The surface this nanobody covers is a patch of helix, strand and loop on a DUF6894 family protein from an unclassified Methylobacterium, where hydrophobic side chains lie among polar and acidic ones. All structures and binding outcomes described here are computational predictions, and none has been measured.

Target sequence: MSRFFFNVYDGVSAPDDTGTELANWQDARVAAINLAGSILRDEAHRIALSDEWHIEVTDERGLTLFRFDLFSTLSPVLTGGHGRSLDPFRR

Starting nanobody: QVQLVESGGGVVQPGRSLRLSCAASGSISILFEMGWYRQAPGKQRELVASILSFPGIPNYADSVKGRFTISRDNSKNTMYLQMNSLKPEDTAVYYCYAKAYYRSSSGSTVRENYWGQGTQVTVSS

Structure prediction before any mutation:
Amino acid sequence: MSRFFFNVYDGVSAPDDTGTELANWQDARVAAINLAGSILRDEAHRIALSDEWHIEVTDERGLTLFRFDLFSTLSPVLTGGHGRSLDPFRR
Amino acid sequence: QVQLVESGGGVVQPGRSLRLSCAASGSISILFEMGWYRQAPGKQRELVASILSFPGIPNYADSVKGRFTISRDNSKNTMYLQMNSLKPEDTAVYYCYAKAYYRSSSGSTVRENYWGQGTQVTVSS
């Protein structure tokens, strides 16, 4: 049994500080994929279309074992021309 | 806010069985994991069994494999630990735990860990 840490990074989230005991890293990979899927399914109303976030799985030493990046891209047509287009100091 | 309530602990003779229950109440967004830890006097708290919400894969400590079975009833947010062939070394306080994720209204993902108050299991010969 090893301890794996499931970190969801979206710019502000705190890291997993307790971890999860699993038999191996393959079980941790499947768990991370299912976590990402649950967020997409159950929190869809809170995910912006131009949002990007990732899940990072580490071991107990903090070594990154694998990472999943998730992206969505919103057409400029849907941003009404007000997006990030003209003022680079606006974030 | 989630509350975990354990039940089913008690005193039994070696070789007998017990079934622990852990009911989760309150608002749960994304339940990632539920499980049981135990702590015997003078020992460190140790994982007994856990189960992921998806794909529902259980994990067991080597000391309980083949004797204990963890399961979930997702419709009731309740987890069970069936403990068969109990031994004196299984004597401990058993704690239910849960790990959940949710996205805040500000768009951040928050992880929360929940612990029950514990239930005593005593296996005496």
């Amino acid at each position: 049994m090893s301890r794996f840490f499931f970190n969801v990074y979206d710019g502000v989230s705190a890291p997993d500080d307790t971890g999860t005991e699993l038999a191996n890293w393959q079980d941790a990979r499947v768990a991370a994929i299912n976590l990402a899927g649950s967020i997409l399914r159950d929190e869809a109303h809170r995910i912006a279309l131009s949002d990007e976030w990732h899940i990072e799985v580490t071991d107990e030493r903090g070594l990154t074992l694998f990472r999943f990046d998730l992206f969505s891209t919103l057409s400029p047509v849907l941003t009404g021309g007000h997006g990030r287009s003209l003022d680079p100091f606006r974030r | 806010q989630v509350q975990l309530v354990e039940s089913g602990g008690g005193v039994v003779q070696p070789g007998r069985s017990l079934r622990l229950s852990c009911a989760a109440s309150g608002s749960i967004s994304i339940l990632f994991e539920m499980g049981w830890y135990r702590q015997a006097p003078g020992k460190q708290r140790e994982l007994v069994a856990s189960i992921l919400s998806f794909p529902g894969i259980p994990n067991y400590a080597d000391s309980v494999k083949g004797r204990f079975t963890i399961s979930r009833d997702n419709s009731k947010n309740t987890m069970y630990l069936q403990m068969n062939s109990l031994k004196p070394e299984d004597t401990a306080v058993y704690y239910c735990y849960a790990k959940a994720y949710y996205r805040s209204s500000s768009g951040s993902t928050v992880r929360e860990n929940y612990w029950g108050q514990g239930t005593q299991v005593t296996v005496s010969s």

Numbering runs sequentially along each chain, without an antibody scheme. Target residues are identified as such, and all others belong to the binder. Each variant is built on and compared with the template, the best design so far.

What happens with F32M in CDR1 and L52I in CDR2? The variant scores below the template, which is kept. Originally, F32 rests against target F6, A31 and L35, and L52 against target L22. Both replacements remain hydrophobic but change shape, which may spoil the fit, although the variant cannot be placed reliably enough to tell.

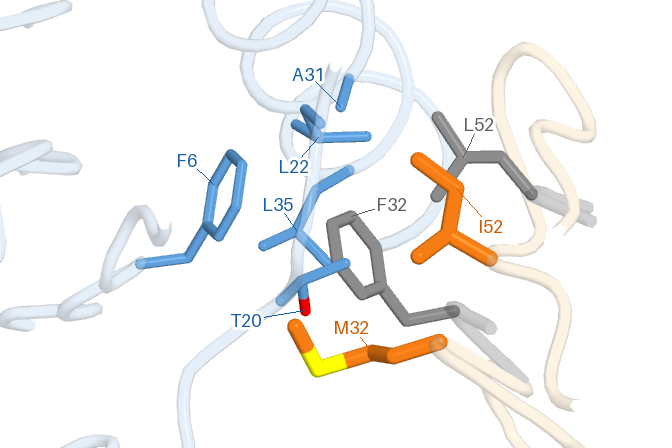
F32M and L52I near target F6, T20, L22, A31 and L35, with old side chains gray, new ones orange and target residues blue. Dashes in these pictures mark polar contacts in a single prediction; a bond that most other predictions lack is treated as absent in the text.

How does L52F fare alongside S108N in CDR3? This pair is predicted to be deleterious and is dropped. L52 meets target L22, while S108 lies against target V12. Both new side chains are larger and might crowd these neighbors, but their positions are uncertain.

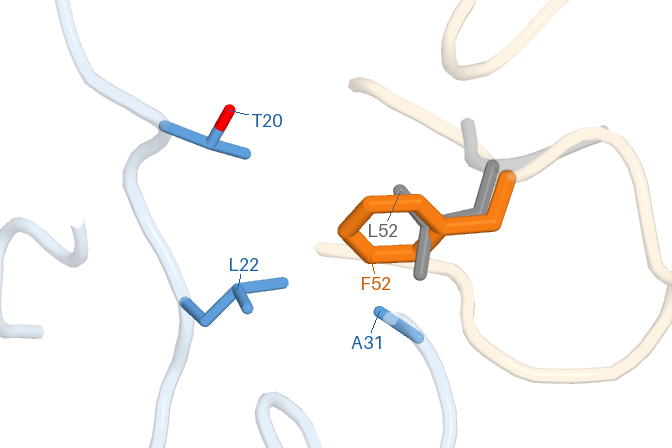
L52F with target T20, L22 and A31.

What about F54Q in CDR2 with A100I in CDR3? Together they are predicted to stabilize the complex, and both enter the template. Q54 lies against target N34, as F54 does, and an amide may suit that polar neighbor better. Neither A100 nor I100 touches the target consistently, and R103 loses a backbone hydrogen bond to target R46, so the contacts leave the gain largely unexplained.

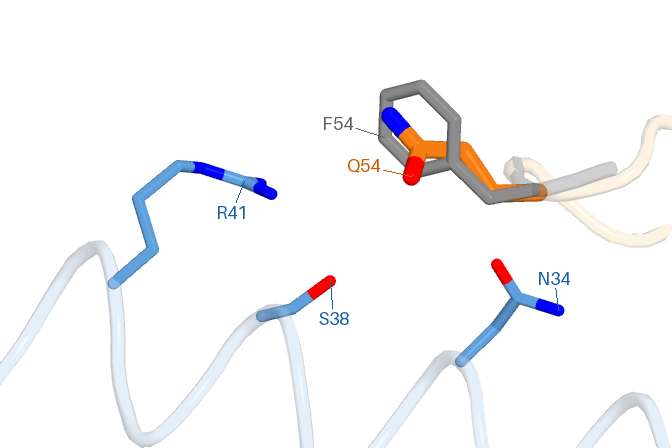
F54Q with target N34, S38 and R41.

What follows from F32Y combined with I57L in CDR2? The variant scores far below the template and is discarded. F32 contacts target F6, A31 and L35, and I57 contacts target D27. Tyrosine's hydroxyl could be awkward among the nonpolar neighbors of position 32, but no dependable binding arrangement emerges to check this.

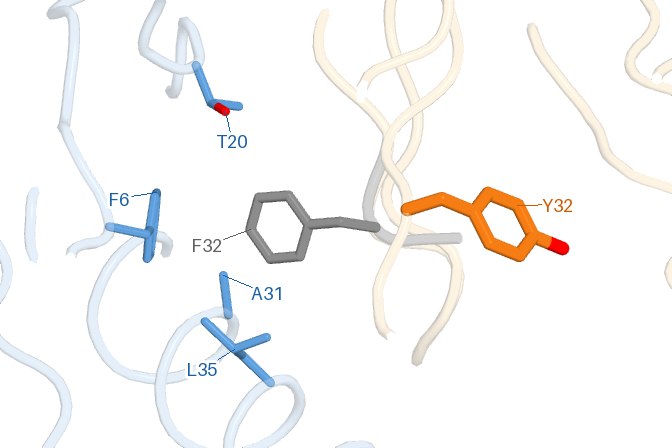
F32Y with target F6, T20, A31 and L35.

How do S50T and L52E, both in CDR2, affect the design? They are predicted to destabilize the complex severely, so the template stands. S50 only grazes target E21, while L52 lies on target L22. The variant's placement is unresolved, but glutamate plausibly suits neither a leucine partner nor the acidic residues nearby.

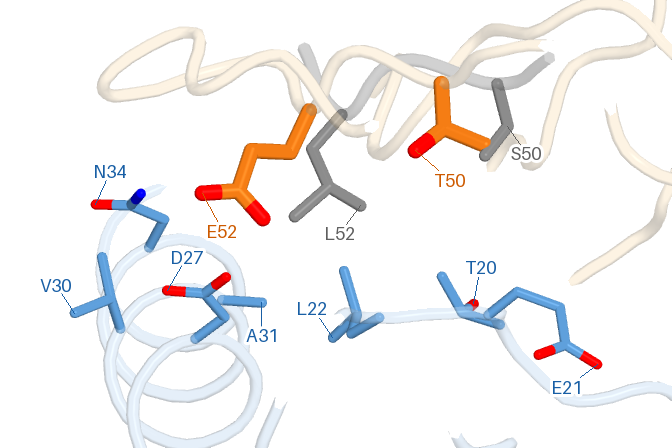
L52E and S50T with target T20, E21, L22, D27, V30, A31 and N34.

What is the effect of K99R and T109V in CDR3? The predicted effect is deleterious, and neither is retained. R99 preserves lysine's salt bridge to target D16 and hydrogen bonds to target G19 and T20, but loses the one to target T18. V109 trades threonine's contact with target V8 and hydrogen bonds to target D10 for contact with target I39. The lost bonds at either position could be responsible.

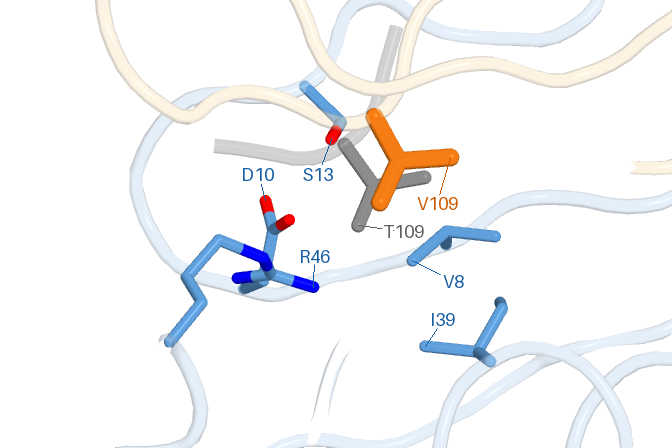
T109V with target V8, D10, S13, I39 and R46.

Where does L52W lead when joined by Y101R in CDR3? It leads far below the template's score, and the pair is set aside. L52 contacts target L22, while Y101 lies on target V8 and L35 and hydrogen-bonds to the backbone of target F6. Extra bulk at 52 or a charge at 101 might disrupt these hydrophobic contacts, though the variant has no trustworthy modelled position.

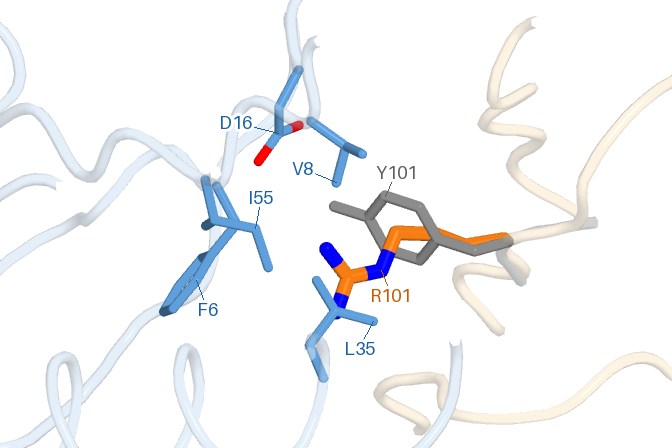
Y101R, with the variant laid onto the earlier design's pose, near target F6, V8, D16, L35 and I55.

What do I30L and F32L do together in CDR1? They are predicted to be strongly deleterious and are not adopted. I30 sits against the target helix at S38 and I39, close to where F32 meets target L35. Leucine may be unable to fill the space of the phenylalanine ring, but the new contacts are unknown and this pair cannot separate the two replacements.

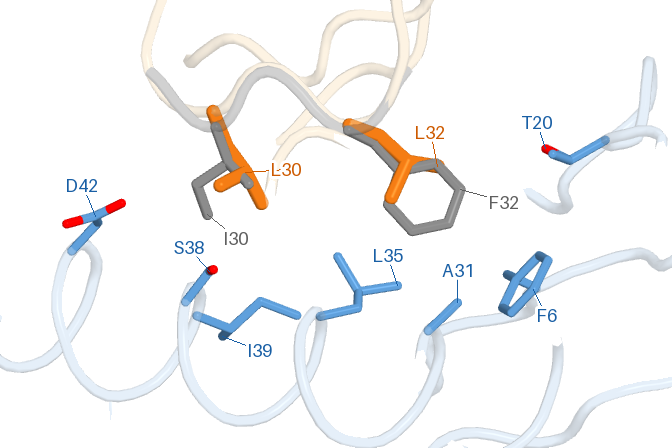
I30L and F32L with target F6, T20, A31, L35, S38, I39 and D42.

How does I57L perform with its neighbor P58A? This variant scores above the template and takes its place. L57 keeps isoleucine's contact with target D27, position 58 has no lasting target contact before or after, and T109 loses a backbone hydrogen bond to target S13. These contacts do not explain the gain; removing proline may let CDR2 settle differently. The result also points to F32Y as the likelier culprit in the earlier I57L pairing.

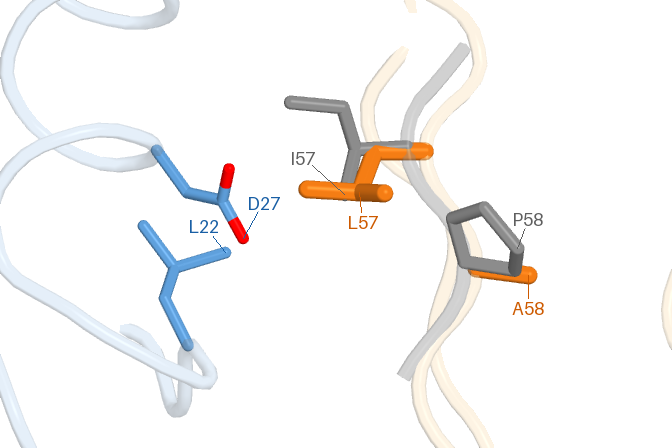
I57L and P58A with target L22 and D27.

What comes of S29R and F32N in CDR1? A large destabilization of the complex is predicted, leaving the template unchanged. S29 merely brushes target D42 and E43, whose charges could in principle welcome arginine. Asparagine, however, is a small, polar substitute for the ring against target F6, A31 and L35. That explanation is tentative, since the variant's position on the target is uncertain.

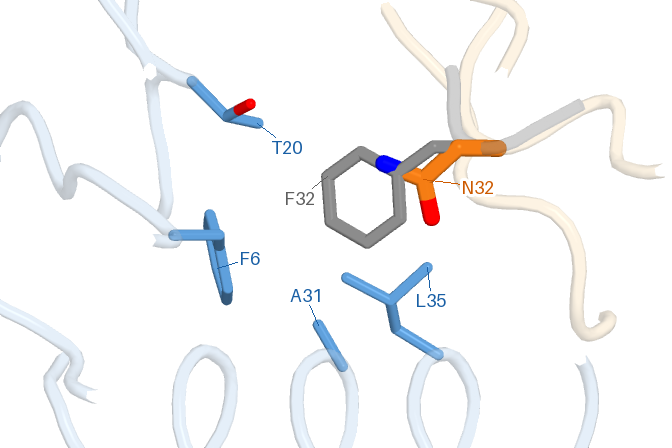
F32N with target F6, T20, A31 and L35.

And what of Y101L with S108T in CDR3? The combination scores below the template and goes no further. L101 loses tyrosine's hydrogen bond to the backbone of target F6 and hardly reaches target V8 and L35. T108 gives up serine's faint contacts with target D10 and V12, and F32 and T109 also lose contacts. Leucine may be too short to occupy the tyrosine's site.

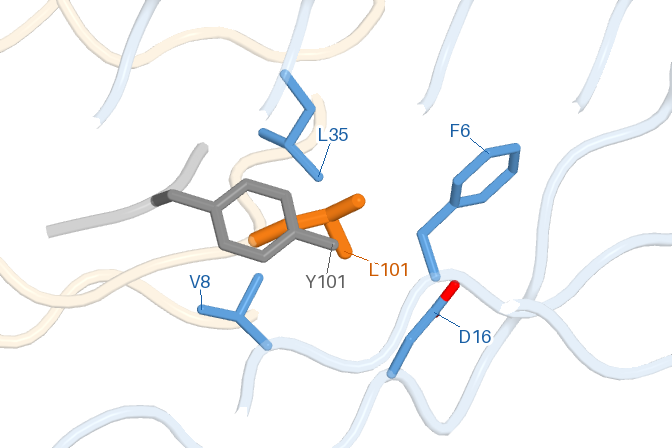
Y101L with target F6, V8, D16 and L35.

What happens when CDR3 receives R111S and N113Q? The pair is predicted to be beneficial and joins the template. R111 forms salt bridges with target D16 and D17 and a hydrogen bond to the backbone of target P15, whereas S111 only skims target D16. Q113 retains asparagine's hydrogen bond to target T18 and also nestles against it. Elsewhere, F32 gains contact with target T20, and V110 with target A14. Closer packing may outweigh the lost salt bridges, which can be worth little when exposed to water.

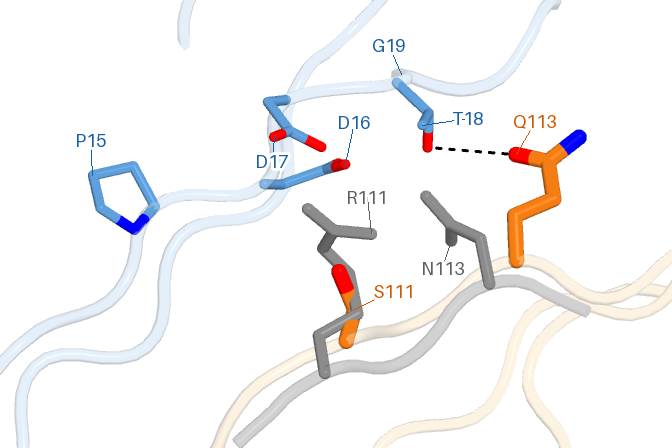
R111S and N113Q with target P15, D16, D17, T18 and G19.

How does the design respond to Y101W and T109I? The change is predicted to be neutral, so the template stays. W101 loses the hydrogen bond to target F6 but lies against target F6, V8 and L35. I109 gives up hydrogen bonds to target D10 while adding target I39 and E43 to its contact with target V8, and R103 gains a salt bridge to target E43. The new contacts seem to offset the lost bonds.

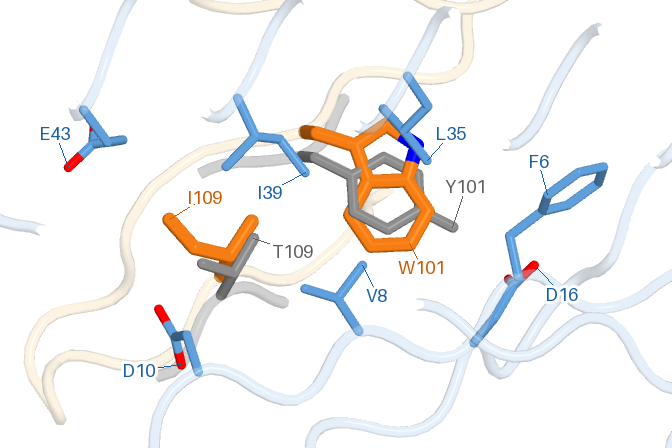
T109I and Y101W with target F6, V8, D10, D16, L35, I39 and E43.

What if T109I is paired with Q54R in CDR2? This variant scores about level with the template and is not carried forward. R54 still contacts target N34 but brings a positive charge near target R41. I109 again reaches target V8, I39 and E43, this time keeping the backbone hydrogen bond to target D10, and R103 again bridges to target E43. Isoleucine appears tolerated at 109, although opposing effects could be cancelling.

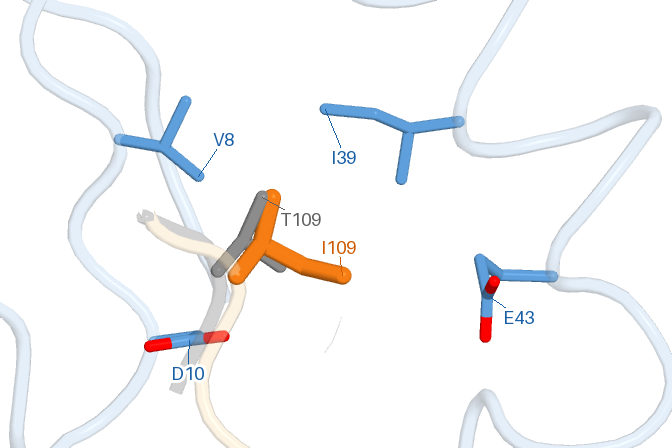
T109I with target V8, D10, I39 and E43.

What results from E33L in CDR1 with Y101Q? The predicted effect is strongly deleterious, and both are left behind. L33 cannot make glutamate's hydrogen bond to target T20 and scarcely touches it. Q101 bonds to target D16 and still meets target L35, but loses target F6 and V8. L52 also leaves target L22, and R103 and T109 lose bonds to target D10, suggesting that the disturbance spreads across the interface.

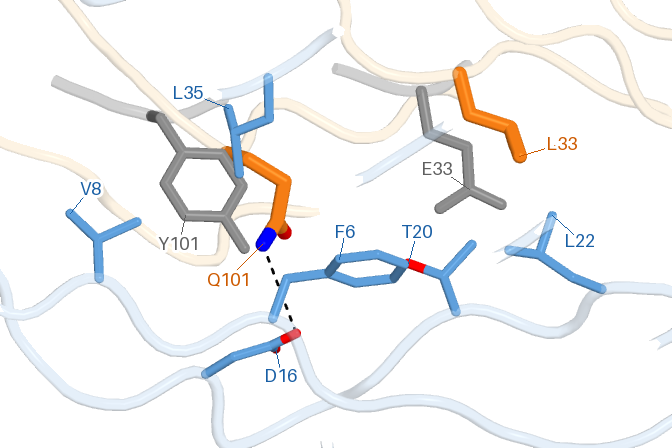
Y101Q and E33L with target F6, V8, D16, T20, L22 and L35.

How does I30L fare in the company of S108A? The two are predicted to stabilize the complex and become part of the template. L30 adds target L35 to isoleucine's contacts with target S38 and I39, while A108 offers a nonpolar partner to target V12, which serine also touches. S111 gains a hydrogen bond to target D16, though P55 loses contact with target V30 and T109 loses a hydrogen bond to target D10. Better hydrophobic packing is a plausible cause, and F32L now looks the likelier source of the earlier I30L pair's loss.

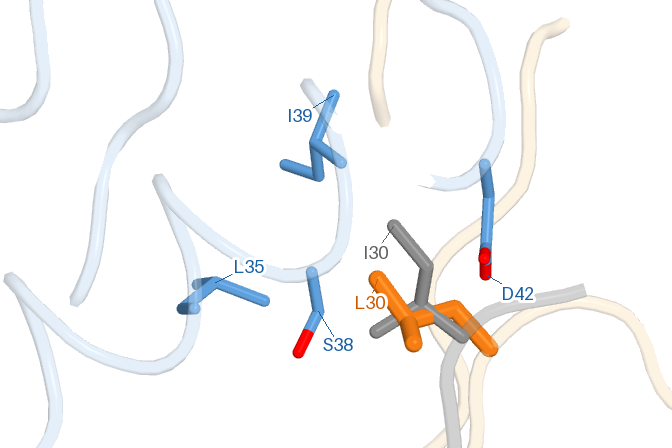
I30L with target L35, S38, I39 and D42.

What do F32L and E33Q do side by side? They score far below the template, which remains in place. Of phenylalanine's partners, target F6, T20, A31 and L35, leucine retains only A31. Q33 hydrogen-bonds to the backbone of target E21 instead of to target T20. The binder shifts, gaining CDR2 contacts but losing those of framework Y37 and L47 with target R3 and E21. The ring and the glutamate may together fix its position.

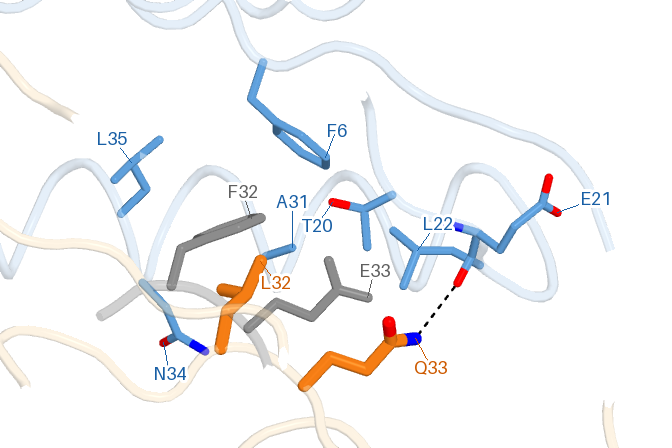
F32L and E33Q with target F6, T20, E21, L22, A31, N34 and L35.

The best design overall carries I30L, F54Q, I57L, P58A, A100I, S108A, R111S and N113Q. It scores far above the starting nanobody, and its interface is modelled with confidence.

Final nanobody: QVQLVESGGGVVQPGRSLRLSCAASGSISLLFEMGWYRQAPGKQRELVASILSQPGLANYADSVKGRFTISRDNSKNTMYLQMNSLKPEDTAVYYCYAKIYYRSSSGATVSEQYWGQGTQVTVSS

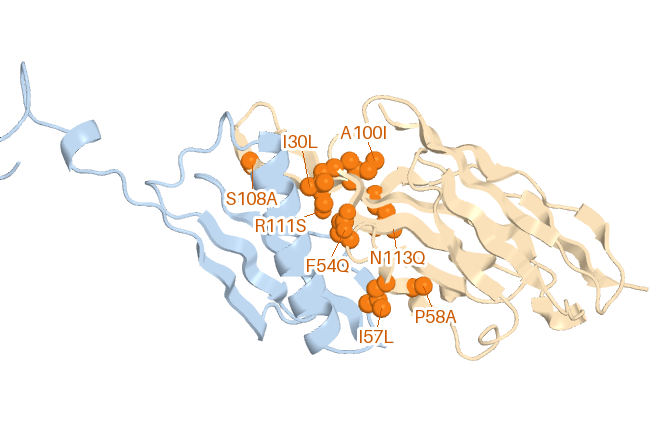
The whole final complex, with the target pale blue, the binder pale orange and side chains that differ from the start as orange spheres.

Because every replacement comes with a partner, preferences at single positions are inferences. The predictions favor a hydrophobic center: phenylalanine at 32 against target F6, A31 and L35, a large aromatic residue at 101 against target V8 and L35, and leucine at 52 against target L22. Leucine at 30 on the target helix and alanine at 108 beside target V12 extend that packing, while 109 accepts threonine or isoleucine.

Around this center, the predictions favor polar partners: E33 for target T20, K99 for target D16, R103 for target D10, Q54 for target N34 and Q113 for target T18. Serine can stand in for arginine at 111 when Q113 accompanies it. The predictions argue against replacing F32 or L52, even conservatively, putting a nonaromatic residue at 101, or giving up the hydrogen bond from E33 to target T20.